A minibinder and its variants against a bacterial DUF1349 protein

The starting design was a helical minibinder of 68 residues, set against several strands and adjoining loops of a bacterial DUF1349 domain-containing protein.

Target sequence: MSWMNEPPSWRVEDDVLTVTTGDRKDFWRHTHYGFVHDDGHFLSAEATGDFTAQVTFDGDYLEQYDQAGLMLRADEENWVKAGTEFVHGGLNVSTVVTRGHSDWSVASLPRTGGSFAPVTIRAIRTGDTVNVQYLDGWGSWRLLRLAYLPLGETCRVGVMCCSPQREGFRTVFRDFSVSPEIPGDDHA

Starting design: RSILYQLLELALANNPNDEAAEELIKHASPKMRKKMEALAEEYRRDAAAGIGAGETSQERLLRFARRR

Nothing here was measured: the structures were computed, and every effect on binding reflects a prediction model's assessment of the interface.

Helix 1 made most of the contacts. Its I3 lay against target L17, V159 and F176, L4 against target V12, L7 across target L43, S44, A45 and F176, and L10 on target A45 and V178. On the same helix, Q6 hydrogen-bonded to the target backbone at V178, and N14 to target T48 and the backbone of E46. The binder's first two residues met target D15, and helix 2 rested E23 and H27 on target M1 and W10. From helix 4, S57, Q58 and L62 reached the target's T48–D50 loop and P180.

The first mutant carried the binder replacement S57→A and, put simply, was predicted to stick about as tightly as before. Serine had hydrogen-bonded to target T48, whereas alanine, with no hydroxyl, only grazed it. That bond seemed to be worth little, and the starting design was retained.

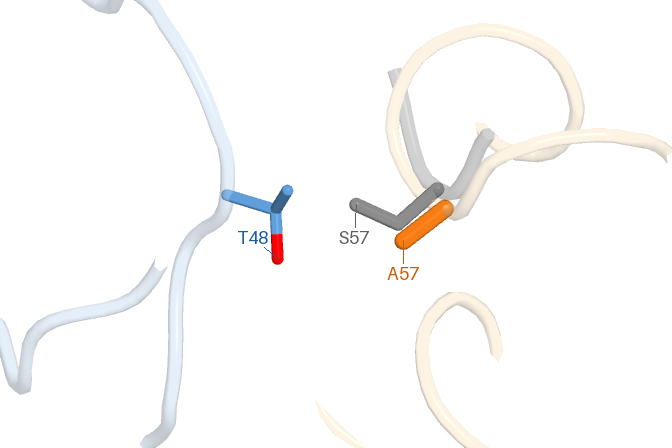
Binder S57→A beside target T48, with the old side chain gray, the new one orange and the target blue. Throughout, dashed lines are the polar contacts of just the one model drawn; the text goes by what most predictions agree on, which may be fewer bonds.

In the mutant with S2→G and L10→F, predicted recognition of the target was far poorer. The binder could no longer be placed reliably, and the pair was dropped. Glycine may have loosened the backbone that bonded to target D15, or phenylalanine may have been too bulky for leucine's place on target A45 and V178.

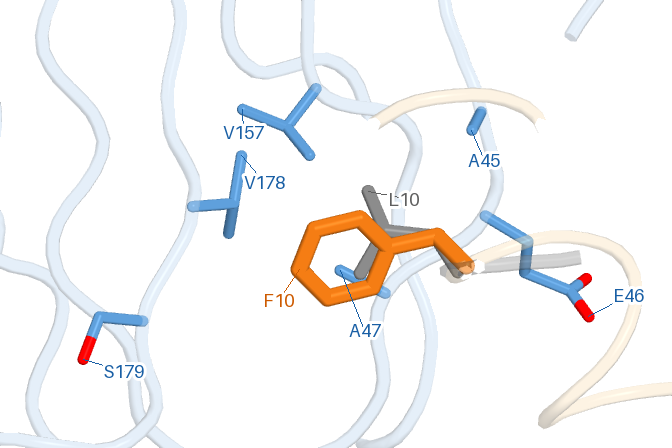
Binder L10→F among target A45, A47, V157 and V178.

Judged against the starting design, the mutant with N14→Q and L62→I had a far firmer predicted hold, and it became the best design so far. Glutamine, one methylene longer, kept the hydrogen bond to target T48 and lay against E46 instead of bonding to its backbone. Isoleucine sat on target P180 as leucine had. Either could have improved the fit, and their contributions were not separable.

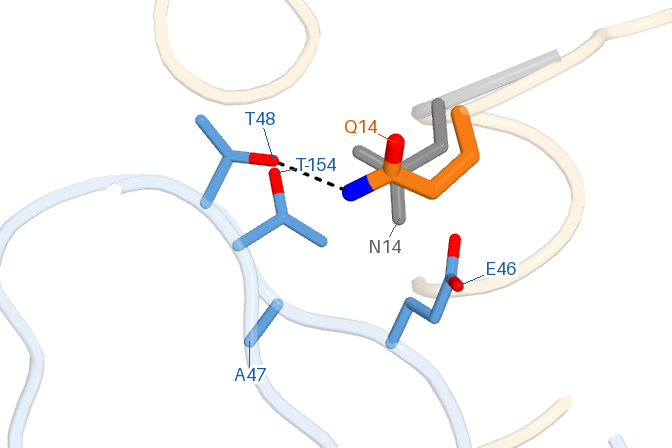
Binder N14→Q with target E46, A47, T48 and T154.

L10→I, made on that new background, appeared to impair modelled binding severely and was not kept. No dependable pose remained to compare with leucine's packing on target A45 and V178. The two side chains are equal in size and both hydrophobic, so shape probably mattered: isoleucine branches closer to the backbone and also suits a helix less well.

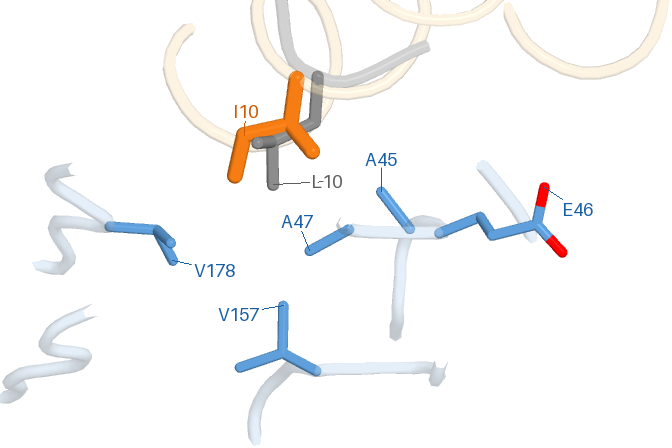
Binder L10→I near target A45, A47, V157 and V178.

Per the model, S2→R with Q6→F probably impaired recognition greatly, and both were discarded. Binder S2 had rested on target D15, while Q6 had lain along target F176 and S177 and bonded to the V178 backbone. A phenyl ring cannot make that bond, a plausible cause, although the mutant's placement was too uncertain to check.

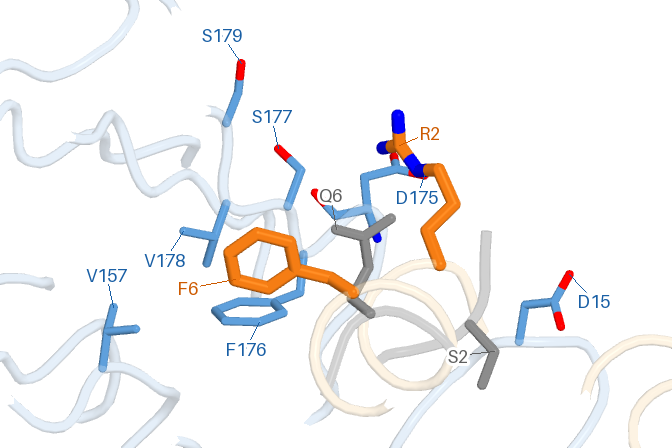
Binder Q6→F and S2→R, laid onto the earlier design's pose, with target D15, F176, S177 and V178.

S57→H with Q58→T was predicted to make the binder stick less tightly, so neither was carried forward. Histidine preserved the hydrogen bond to target T48 and added packing there. The shorter threonine bonded to the T48 backbone, giving up glutamine's bond to the target D50 backbone and its contact with P180. That lost reach may have been the cost.

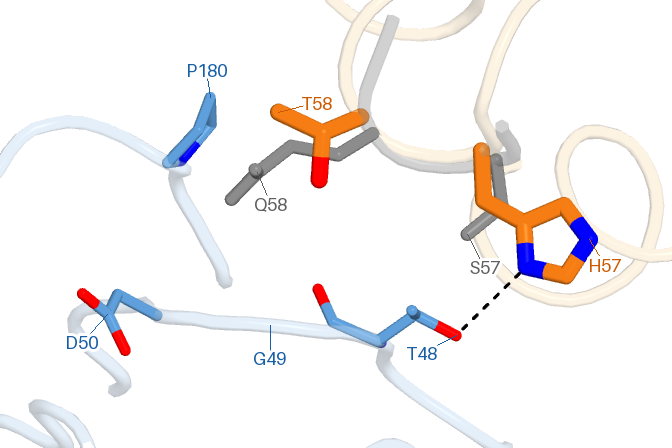
Binder Q58→T and S57→H against target T48, G49, D50 and P180.

In the A11→I mutant, computed recognition was better, making it the best design so far. Alanine had made no consistent contact, while isoleucine brushed the target's S2 and A45, and binder I3 gained packing on target L43. The direct contacts were light, so the larger hydrophobic side chain may have helped partly by adjusting how helix 1 sat.

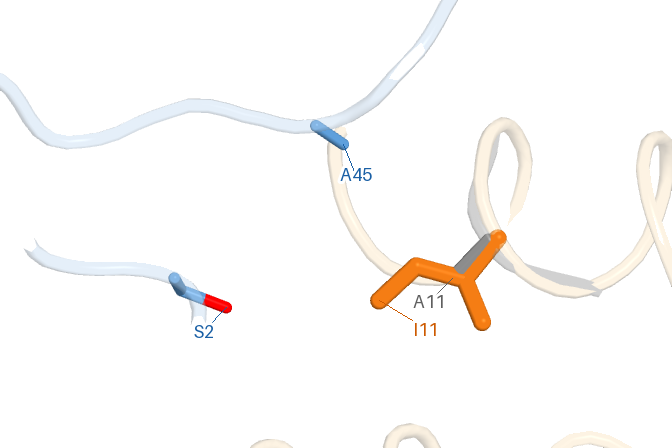
Binder A11→I beside target S2 and A45.

Against that design, the mutant with R1→S and I62→R had a predicted hold neither firmer nor looser, and it was not adopted. Binder residue 1 skimmed target D15 before and after, with serine also just reaching D175 and F176. Arginine took over the packing on target P180, perhaps through its aliphatic stem. Both positions looked tolerant.

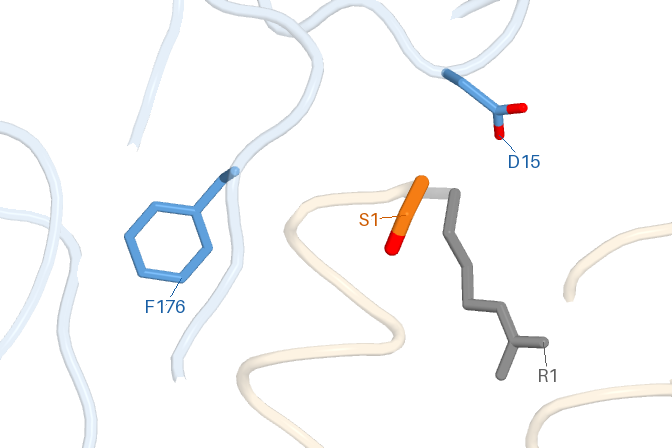
Binder R1→S near target D15 and F176.

I3→M with I11→T appeared to damage predicted binding badly, leaving no trustworthy pose, and was set aside. Flexible methionine may have fitted less snugly than isoleucine among target L17, L43, V159 and F176. Threonine, meanwhile, put a hydroxyl where a hydrophobic side chain had helped, so either could have been responsible.

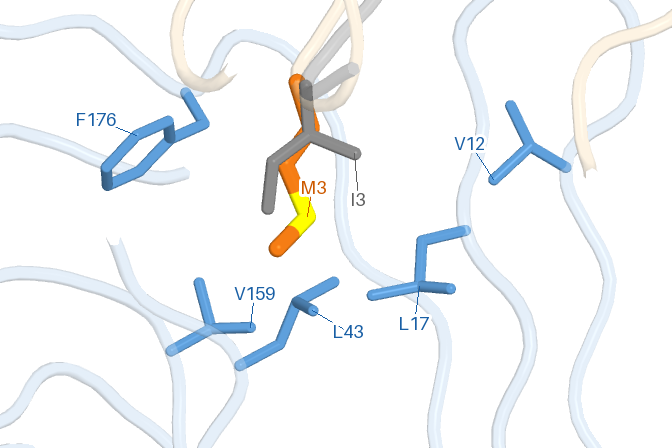
Binder I3→M among target V12, L17, L43, V159 and F176.

According to the model, R1→S with S57→P probably enhanced recognition, and both joined the best design so far. Serine stayed at the fringe, near target D15 and F176. Proline traded the hydrogen bond to target T48 for packing, and binder Q58 gained contact with target G49. Proline's rigid ring may have settled this part of helix 4. R1→S had already appeared in a neutral pair, which hinted at proline without isolating it.

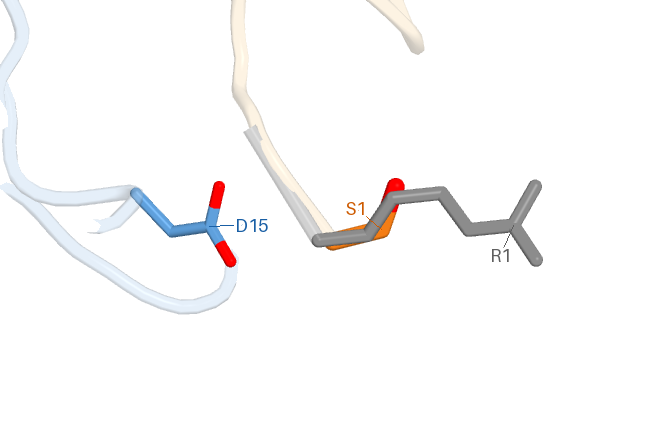
Binder R1→S beside target D15.

Put simply, Q6→N with Q14→H was expected to make the binder stick far less tightly, and the pair was rejected. The shorter asparagine bonded to the target backbone at F176 instead of V178 and lost touch with S177. Histidine bonded to target E46 but no longer to T48. Both still made hydrogen bonds, which suggested that the particular partners and geometry mattered.

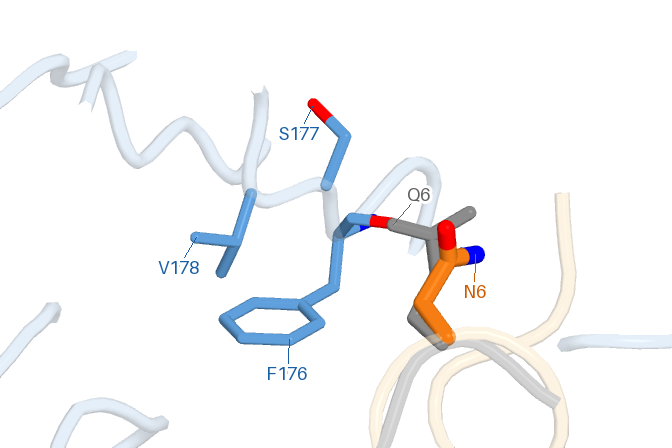
Binder Q6→N along target F176, S177 and V178.

In the mutant with L7→F and P57→I, modelled recognition was much poorer, and neither was retained. Phenylalanine kept leucine's partners and added target M1 and G158, while isoleucine stayed on target T48. Binder Q14, however, switched its hydrogen bond from target T48 to the E46 backbone. The ring may have nudged helix 1 out of position even as it touched more of the target.

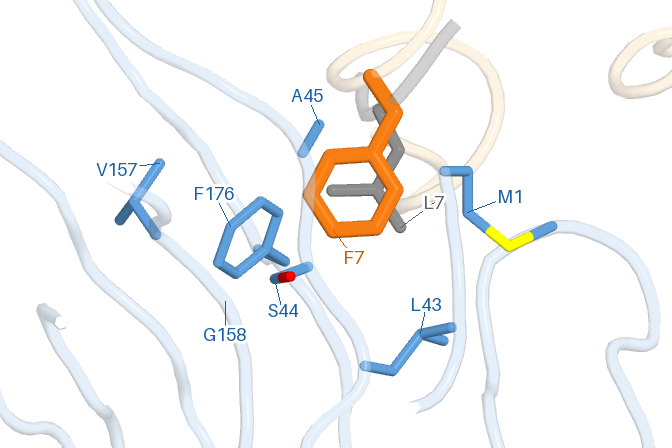
Binder L7→F with target M1, L43, S44, A45, G158 and F176.

Compared with the best design so far, the mutant with Q14→N and I62→M had a looser predicted hold and went no further. Asparagine bonded to the target E46 backbone but lost glutamine's packing there and its bond to T48. Methionine still lay on target P180. This agreed with the earlier sign that glutamine suited position 14, though position 62 had again changed alongside it.

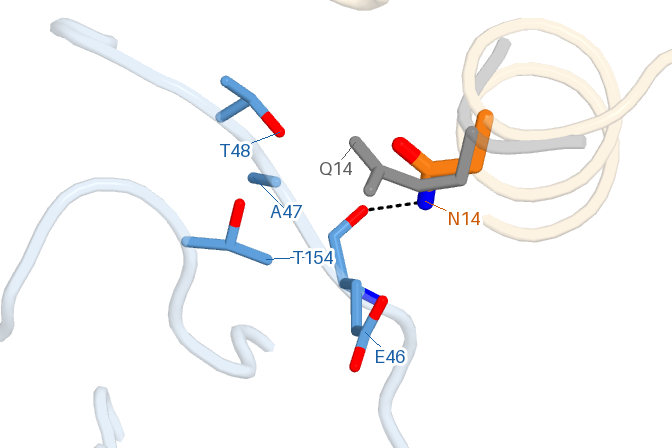
Binder Q14→N with target E46, A47, T48 and T154.

S2→R with M32→A appeared to weaken computed binding greatly and was dropped. Arginine gained a salt bridge to target D15, alanine in helix 3 lost methionine's faint contact with that residue, and binder Q58 came away from target G49. These modest shifts did not explain so large a loss, though removing methionine might have disturbed the binder's own packing.

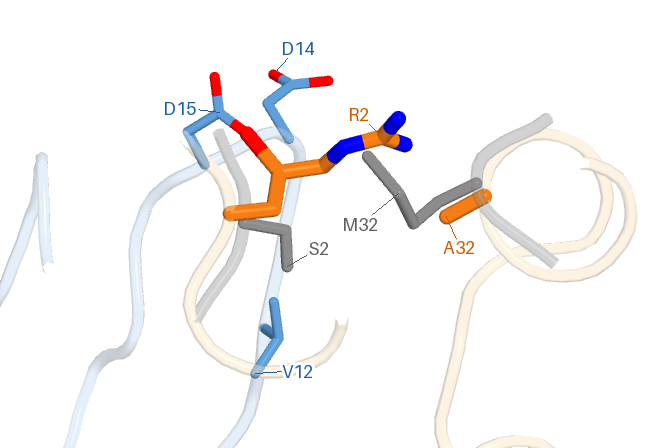
Binder S2→R and M32→A near target V12, D14 and D15.

Per the model, L4→K with L7→E probably impaired recognition severely, and neither was kept. No convincing arrangement of the complex emerged. The leucines had covered a largely nonpolar surface including target V12, L43, A45 and F176, where charged side chains would presumably have had to shed water for little return.

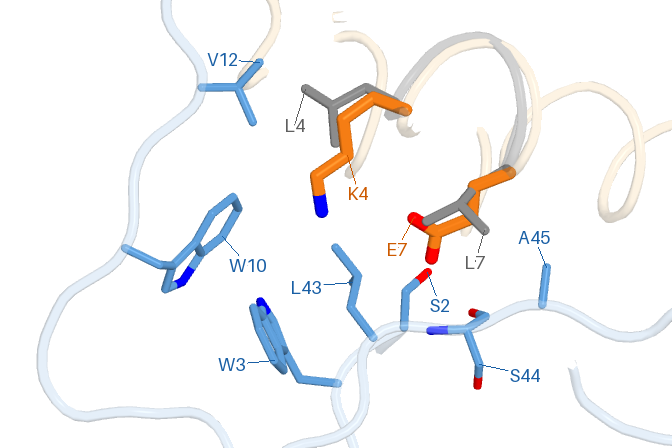
Binder L7→E and L4→K, laid onto the earlier design's pose, with target W10, V12, L43 and A45.

L7→I with L10→I was predicted to make the binder stick much less tightly, and this pair was also discarded. The leucines had flanked target A45, but the mutant had no well-defined position. Since L10→I had been very damaging alone, the result said little about isoleucine at position 7.

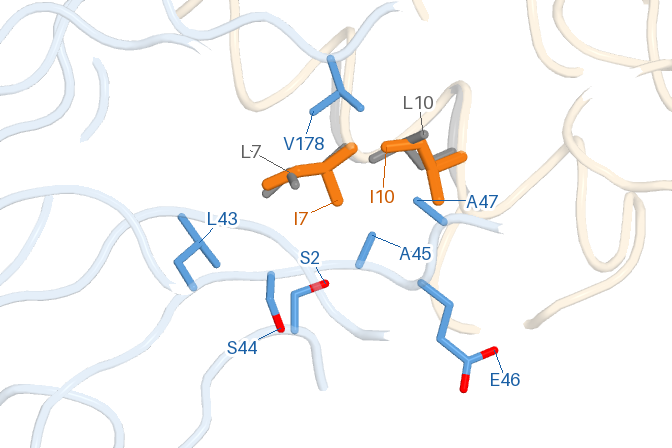
Binder L7→I and L10→I, laid onto the earlier design's pose, with target L43, S44, A45 and V178.

In the mutant with I3→M and Q14→S, predicted recognition was far poorer, so the best design so far stood. The pose was too uncertain to read. Serine was probably too short to span target E46 and T48 as glutamine had, and methionine again came under suspicion at the patch around target L17 and V159, without having been tested alone.

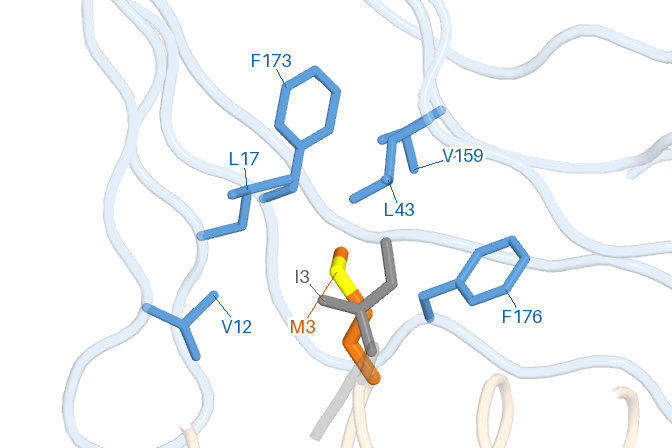
Binder I3→M with target L17, L43, V159, F173 and F176.

Judged against the best design so far, the mutant with L10→K and P57→Q had a far looser modelled hold and was not adopted. It could not be positioned with any certainty. Lysine would have brought charge to nonpolar target A45 and V178, a likely penalty, while glutamine removed the proline ring that had rested on target T48.

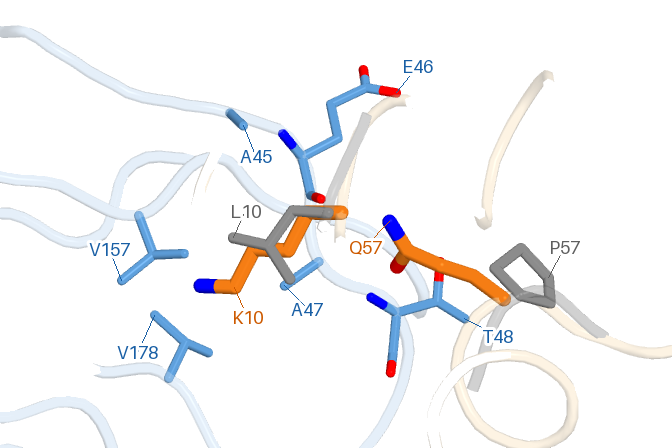
Binder L10→K and P57→Q, laid onto the earlier design's pose, with target A45, T48, V157 and V178.

The best design overall carried R1→S, A11→I, N14→Q, S57→P and L62→I. It was predicted to bind far better than the starting design, with a confidently modelled interface.

Final design: SSILYQLLELILAQNPNDEAAEELIKHASPKMRKKMEALAEEYRRDAAAGIGAGETPQERLIRFARRR

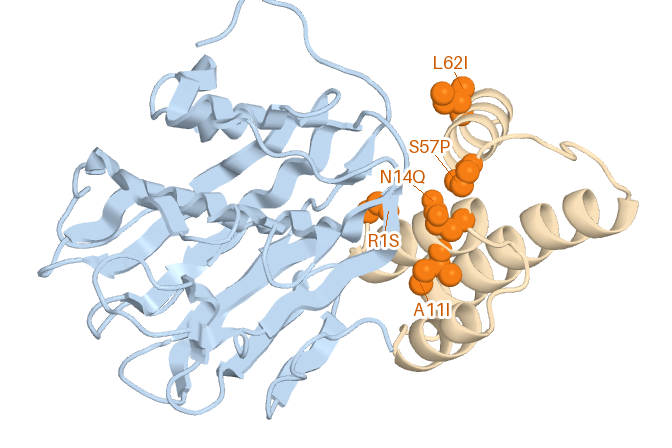
The whole final complex, with the target pale blue, the binder pale orange and side chains that differ from the start as orange spheres.

The predictions favored a binder whose helix 1 presented closely fitting aliphatic side chains: I3 against target L17, L43, V159 and F176, L4 on target V12, L7 over target L43 to A45, and L10 on target A45 and V178. The evidence was cleanest for leucine at binder position 10 and isoleucine at 11, each tested by a single replacement. Beside this hydrophobic face, the better designs had glutamines at 6 and 14, long enough to bond to the target's V178 backbone and T48 while packing on neighbouring residues.

On helix 4, the favored combination was proline at 57 against target T48, glutamine at 58 reaching the target D50 backbone, and a side chain at 62 able to cover target P180. Binder positions 1 and 62 seemed to allow some latitude. The predictions argued against charges or aromatic rings in place of the helix 1 leucines, and against shortening the glutamines, though these lessons came from paired replacements. An added contact or salt bridge was no guarantee of better predicted binding, and at position 10 even an isomer of leucine was a replacement to avoid.